Interviewer: What surface does this minibinder cover on its target, the DUF1902 domain-containing protein from Pedobacter?

The target sequence is: MKLSDYPSNKTVFSTIYVTRKNAPLTYVSIDEDGDIQALSDDEAEMEEAVIITVEQLLSIDPSLKTIDDIHNGASYDKDPESDIWVKS

The 85-residue starting binder is: MKFEKIAEELEKRLEELPPEEKSLESFIELAAELAVEFGLKKEEERKEFLKAAMEYLGIDPEDEEEVELYFRAKVKFLLNKEKRR

Predicted complex (target, then binder):
Amino acid sequence: MKLSDYPSNKTVFSTIYVTRKNAPLTYVSIDEDGDIQALSDDEAEMEEAVIITVEQLLSIDPSLKTIDDIHNGASYDKDPESDIWVKS
Amino acid sequence: MKFEKIAEELEKRLEELPPEEKSLESFIELAAELAVEFGLKKEEERKEFLKAAMEYLGIDPEDEEEVELYFRAKVKFLLNKEKRR
């Protein structure tokens, strides 16, 4: 399963660092409830959490389209030098 | 009530805030913190708590679905932080 297989308006929980401050995305997880988190390396506080869509997330970082084994309970880290997503 | 201790603690923390910080946003943040602190494990239980807390405190938001979504986001953020430590 790929992230693009979700409805385009599927919610993603992120932070202002990713969405407003152009911090590189480094982490994506899907929990057992199917909730998606997409984070940078910044140490965010709870009040900095924001909600976006899968469509917006893929626009922010198109390299996420290379992940093809999405499932509940999965997490991925991005190698900052190679731009390759590695299952954690 | 089933969430009485948590709701009373939430009320206490809200009252301790400076008046300019009392807001729907601070309610959501404190509710998320307390849901995690009190160990509410299931999504349905956390939803029940949020609804009970709004009723207890007399909070009637214009967009309850948006409040629920932000609450869920903040809870998941806190839980993920604990997991990644």

Designer: It covers strands bearing aromatic and aliphatic side chains, a cluster of aspartates, and a neighbouring loop and helix. The binder's fourth helix supplies most of the contacts. All structures and outcomes here are computed predictions, with no experimental test behind them. Each mutant is compared with the reference, meaning the best design so far.

Interviewer: What does F77V do in the binder's fourth helix?

Designer: It ranks about level with the reference and is not kept. Like phenylalanine, valine rests against target A44, E45 and M46, and it also reaches A49. Elsewhere, binder N80 gains a hydrogen bond to target Q37, while binder K76 loses its salt bridge to D33. The gains and losses may cancel.

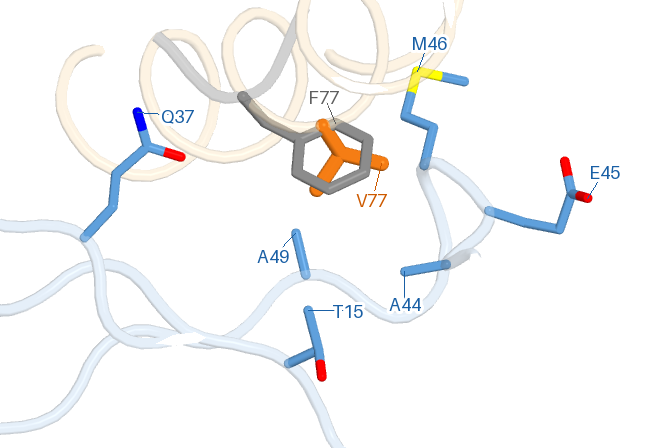
F77V is shown with the old side chain gray, the new one orange, and target residues, including A44, E45, M46 and A49, blue. Here and below, any dashes link polar atoms that lie close in one sampled model; the description keeps to bonds found in a majority of the models.

Interviewer: And E43R, in the third helix?

Designer: That substitution is predicted to diminish binding. Glutamate sits near the like-charged target D33, so an arginine touching that aspartate looks attractive. However, no salt bridge forms, and binder K81 loses its hydrogen bond to the target's A44 backbone, which may contribute.

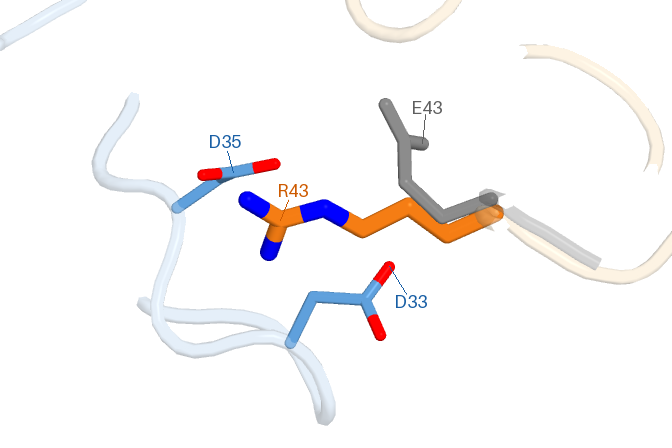
E43R is shown beside target D33 and D35.

Interviewer: How does E29I fare in the second helix?

Designer: Predicted binding is essentially unchanged, so the reference stays. Isoleucine keeps the contacts with target M46 and E47 and removes a negative charge near E47. Binder K81 loses its salt bridge to target E45, perhaps offsetting that relief.

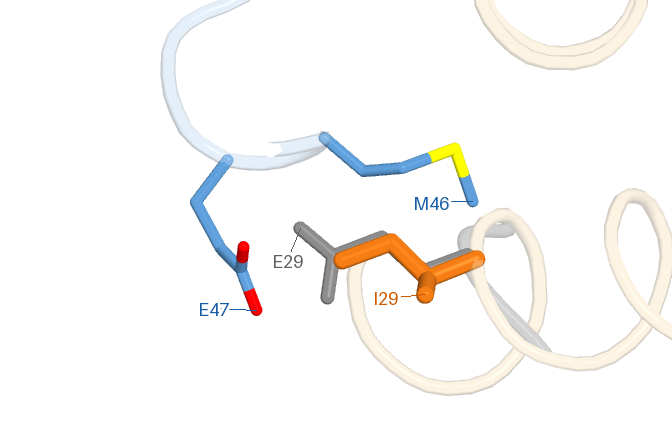
E29I appears with target M46 and E47.

Interviewer: What about R84S, at the end of the fourth helix?

Designer: This mutant ranks lower. Arginine lies against the ring of target Y27, whereas serine, probably too short to reach, has no lasting contact with the target.

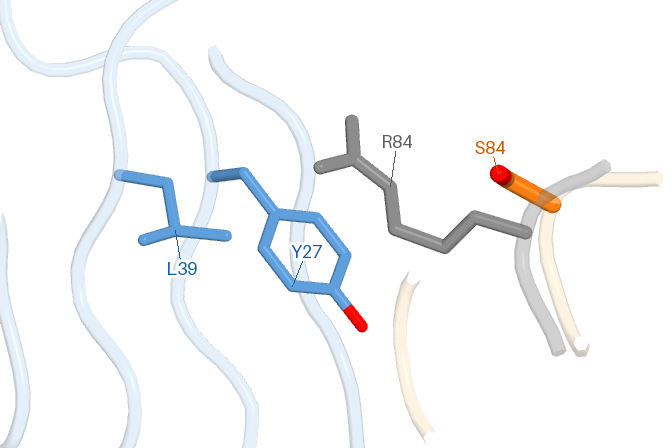
R84S is drawn with target Y27 and L39.

Interviewer: What happens with K76E, in the same helix?

Designer: It is expected to reduce affinity sharply. Lysine forms salt bridges with target D31, D33 and D35 and leans on F13. With glutamate, the binder cannot be placed reliably, plausibly because the aspartate cluster repels the new negative charge.

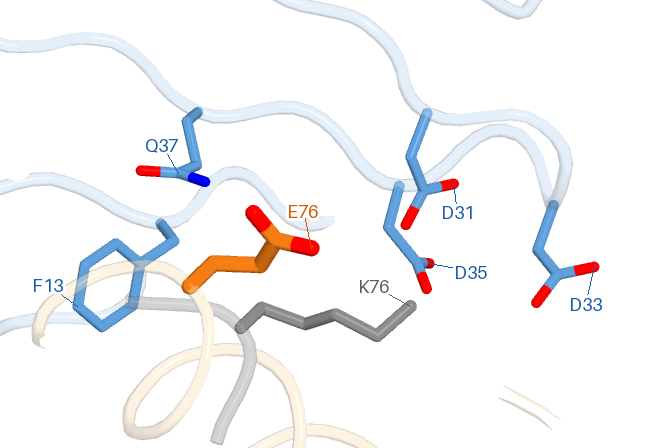
K76E is shown with target F13, D31, D33, D35 and Q37.

Interviewer: And R85Q, at the binder's C-terminus?

Designer: It is predicted to boost binding, and this mutant becomes the reference. Neither arginine nor glutamine touches the target consistently, so the contacts do not explain the gain.

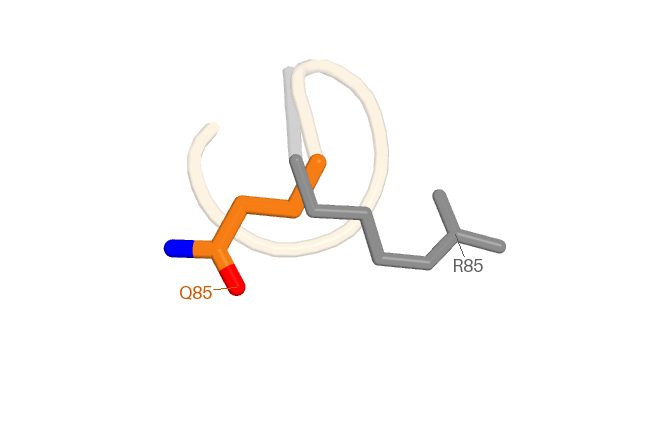
R85Q is shown with no target residue near enough to draw.

Interviewer: With Q85 carried forward, what does K76R do?

Designer: It ranks far lower. Arginine preserves the positive charge that lysine offers the target's aspartates, yet no dependable binding arrangement emerges. Charge alone seems insufficient, and the broad guanidinium group may not fit where lysine's compact tip does.

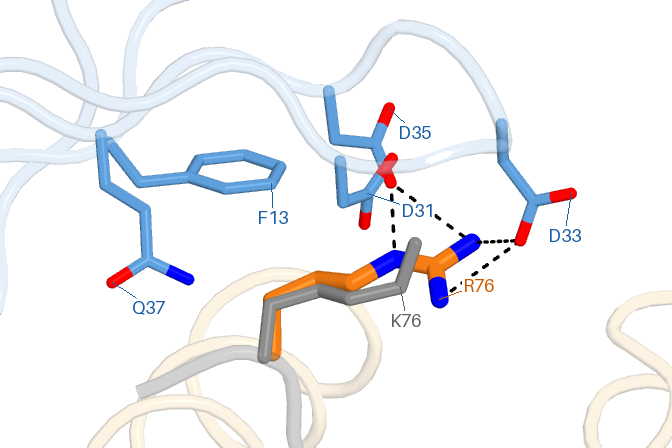
K76R appears with target F13, D31, D33, D35 and Q37.

Interviewer: What about E33W, in the binder's second helix?

Designer: Expected affinity stays about the same, and the substitution is dropped. Glutamate rests against target M46, while tryptophan only grazes it, so the large ring apparently adds little useful packing.

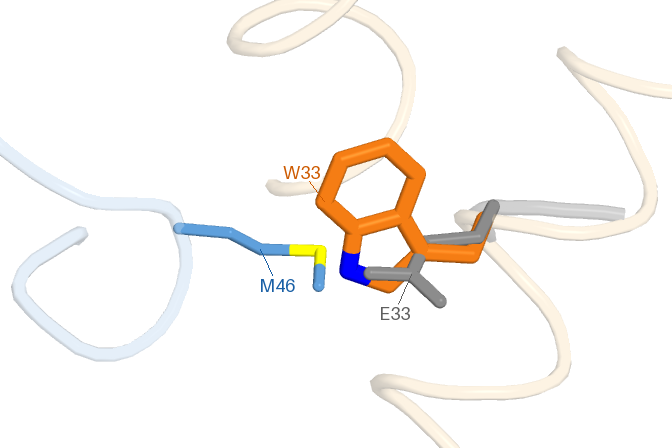
E33W is drawn beside target M46.

Interviewer: Back in the fourth helix, how does K74Q fare?

Designer: It is predicted to diminish binding greatly. Glutamine, like lysine, touches target M46 and hydrogen bonds to its backbone, although binder E29 loses contact with target E47. Those contacts hardly explain so large a drop, but the positive charge may matter on this acidic surface.

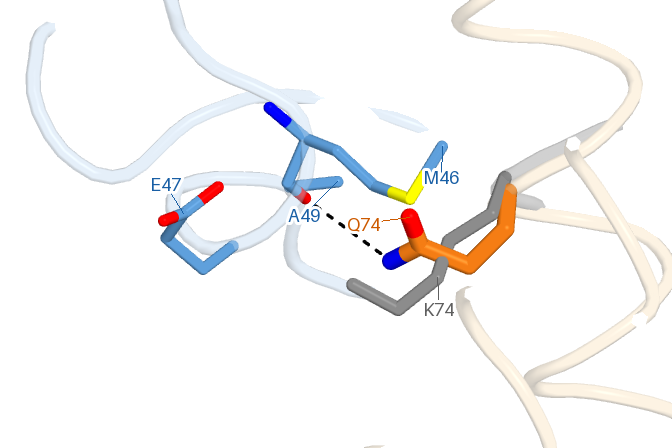
K74Q is shown with target M46, E47 and A49.

Interviewer: And F77Q?

Designer: This mutant ranks much lower. Phenylalanine covers target A44, E45 and M46, but with glutamine the binder's placement becomes uncertain. Since valine is tolerated, polarity is a likelier problem than loss of the ring.

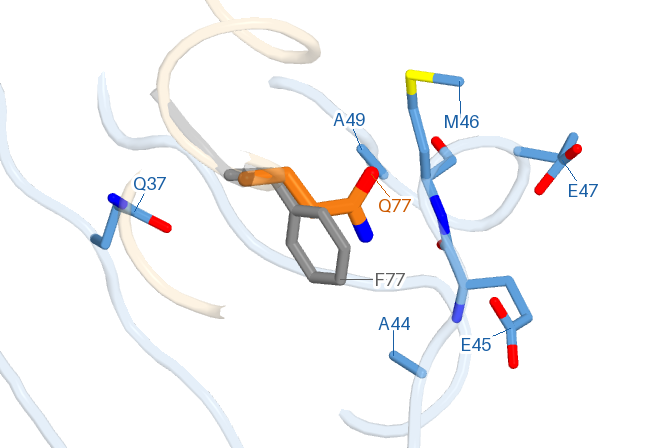
F77Q is laid onto the earlier design's pose, near target A44, E45, M46 and A49.

Interviewer: What does K74A do?

Designer: Alanine is expected to reduce affinity substantially. It still touches target M46 but cannot make lysine's hydrogen bond to that residue's backbone. Glutamine keeps that bond and also fares badly, so their shared loss of charge is the more consistent explanation.

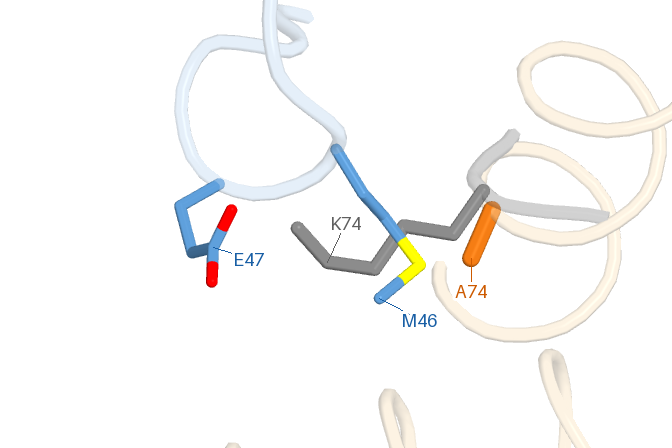
K74A appears beside target M46 and E47.

Interviewer: How does R84S behave now that the binder carries Q85?

Designer: Again it ranks lower. Serine gives up the contact with target Y27 in both backgrounds, suggesting that a long side chain against this ring is useful.

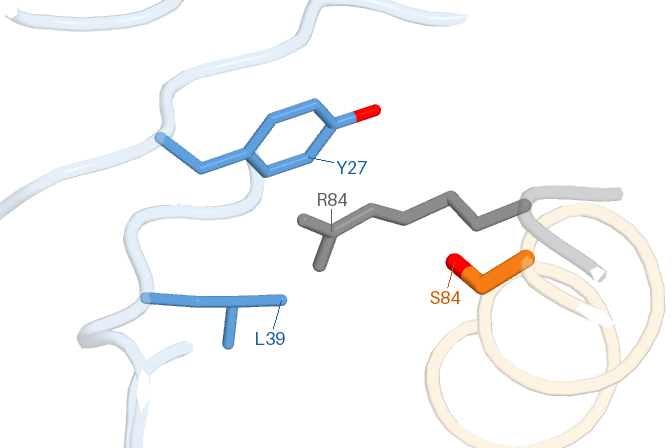
R84S is shown near target Y27 and L39.

Interviewer: What about F77W?

Designer: Tryptophan is predicted to diminish binding markedly. It meets target A44, E45 and M46 just as phenylalanine does, so the contacts give no clear cause. The site may accept hydrophobic side chains only up to a certain size.

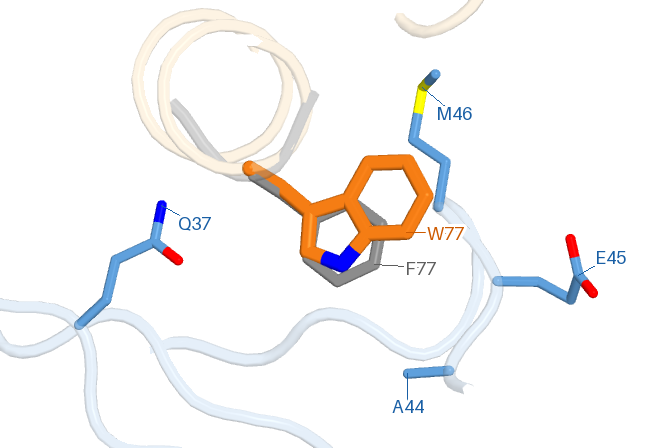
F77W is drawn with target Q37, A44, E45 and M46.

Interviewer: And E29L, in the second helix?

Designer: It is expected to reduce affinity. Leucine retains the contacts with target M46 and E47 and removes the like-charge pairing, while binder K74 and F77 gain contacts with target A49. These changes look favorable and leave the decline unexplained.

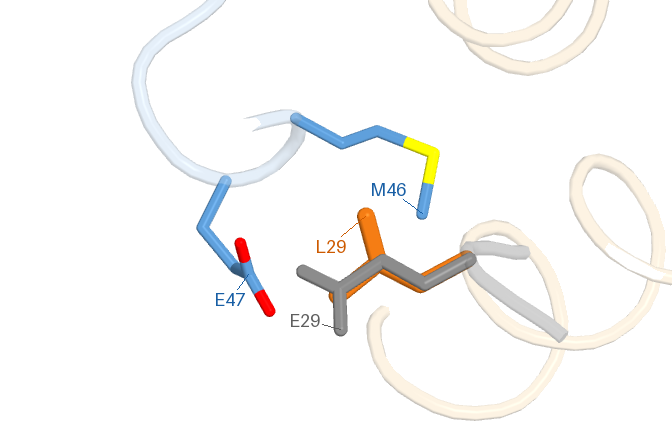
E29L appears with target M46 and E47.

Interviewer: What does E43R do in the current reference?

Designer: Here it ranks far lower. Glutamate lies near target D33 and D35, and arginine again touches D33 without a salt bridge. The interface offers no clear reason, so glutamate may have a role within the binder itself.

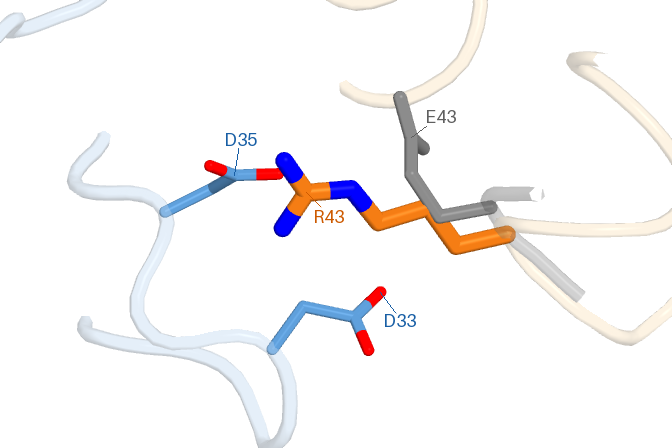
E43R is drawn near target D33 and D35.

Interviewer: How about E29P?

Designer: Proline is predicted to diminish binding severely. It keeps the contact with target M46 but loses E47. Proline also lacks the backbone hydrogen that helices use for bonding, so it may distort the second helix in a way isoleucine and leucine would not.

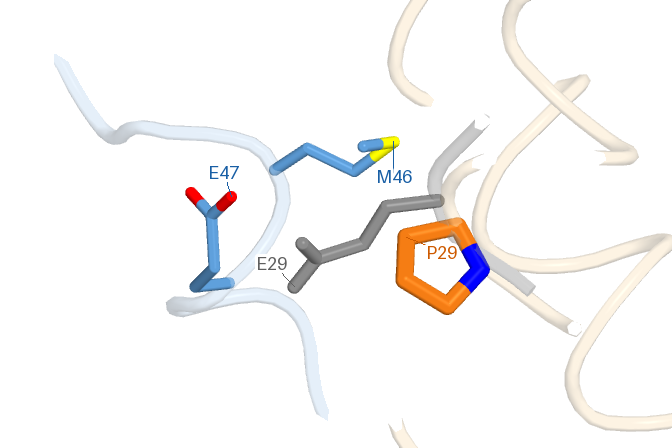
E29P is shown beside target M46 and E47.

Interviewer: What happens with A73M, in the fourth helix?

Designer: It is expected to enhance affinity, and the mutant becomes the reference. Alanine touches target F13 and I51. Methionine keeps both and extends to A49 and V50, while binder F77 also gains contact with A49. The flexible, nonpolar chain probably fills space over the strands that alanine leaves open.

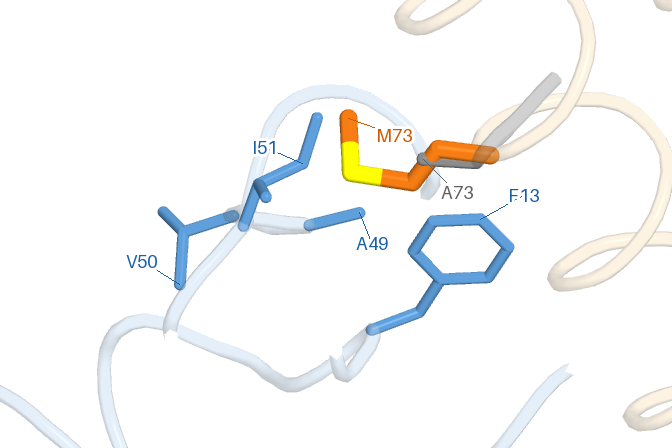
A73M appears with target F13, A49, V50 and I51.

Interviewer: And N80T, further along that helix?

Designer: It ranks about the same, so asparagine stays. Both side chains lie against target Y27 and Q37, but threonine's hydrogen bond goes to Q37 instead of Y27, seemingly an even trade. Binder L69 also loses contact with target T11.

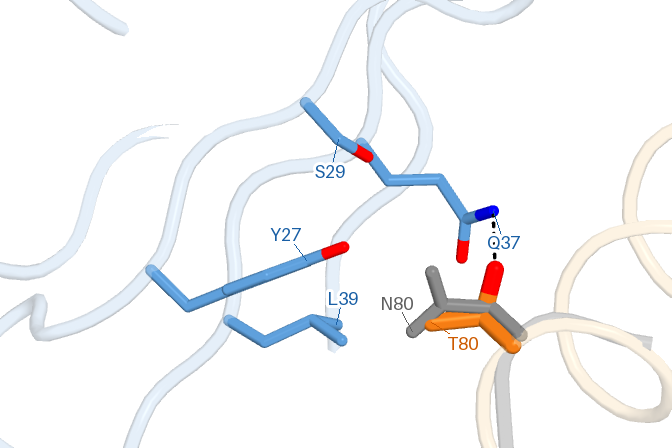
N80T is drawn with target Y27, S29, Q37 and L39.

Interviewer: Which design comes out best overall?

Designer: The one carrying A73M and R85Q, which ranks higher than the start and has a confidently predicted interface.

Its sequence is: MKFEKIAEELEKRLEELPPEEKSLESFIELAAELAVEFGLKKEEERKEFLKAAMEYLGIDPEDEEEVELYFRMKVKFLLNKEKRQ

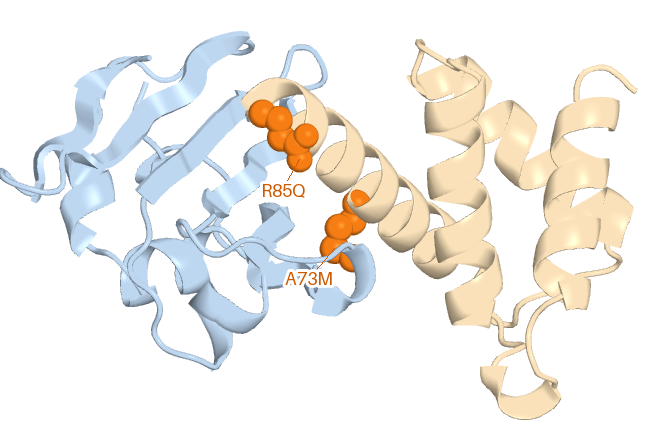
The final complex shows the target in pale blue and the binder in pale orange, with the A73M and R85Q side chains as orange spheres.

Interviewer: So what does this target want from a binder?

Designer: The predictions favor a fourth helix that combines fitted hydrophobic packing with well-placed lysines. Binder position 73 benefits from methionine reaching across target F13, A49, V50 and I51. Position 77 suits phenylalanine or valine against target A44 to M46, but neither glutamine nor tryptophan. Lysine is favored at 76, facing the aspartate cluster, where even arginine is a poor replacement, and at 74, beside the backbone of target M46.

Near target Y27, the predictions favor keeping binder R84, with a small hydrogen-bonding residue, asparagine or threonine, at 80. Glutamine is preferred to arginine at 85 for no evident interface reason. On the supporting helices, hydrophobic replacements at binder 29 and 33 bring no predicted gain, and proline at 29 and arginine at 43 are best avoided.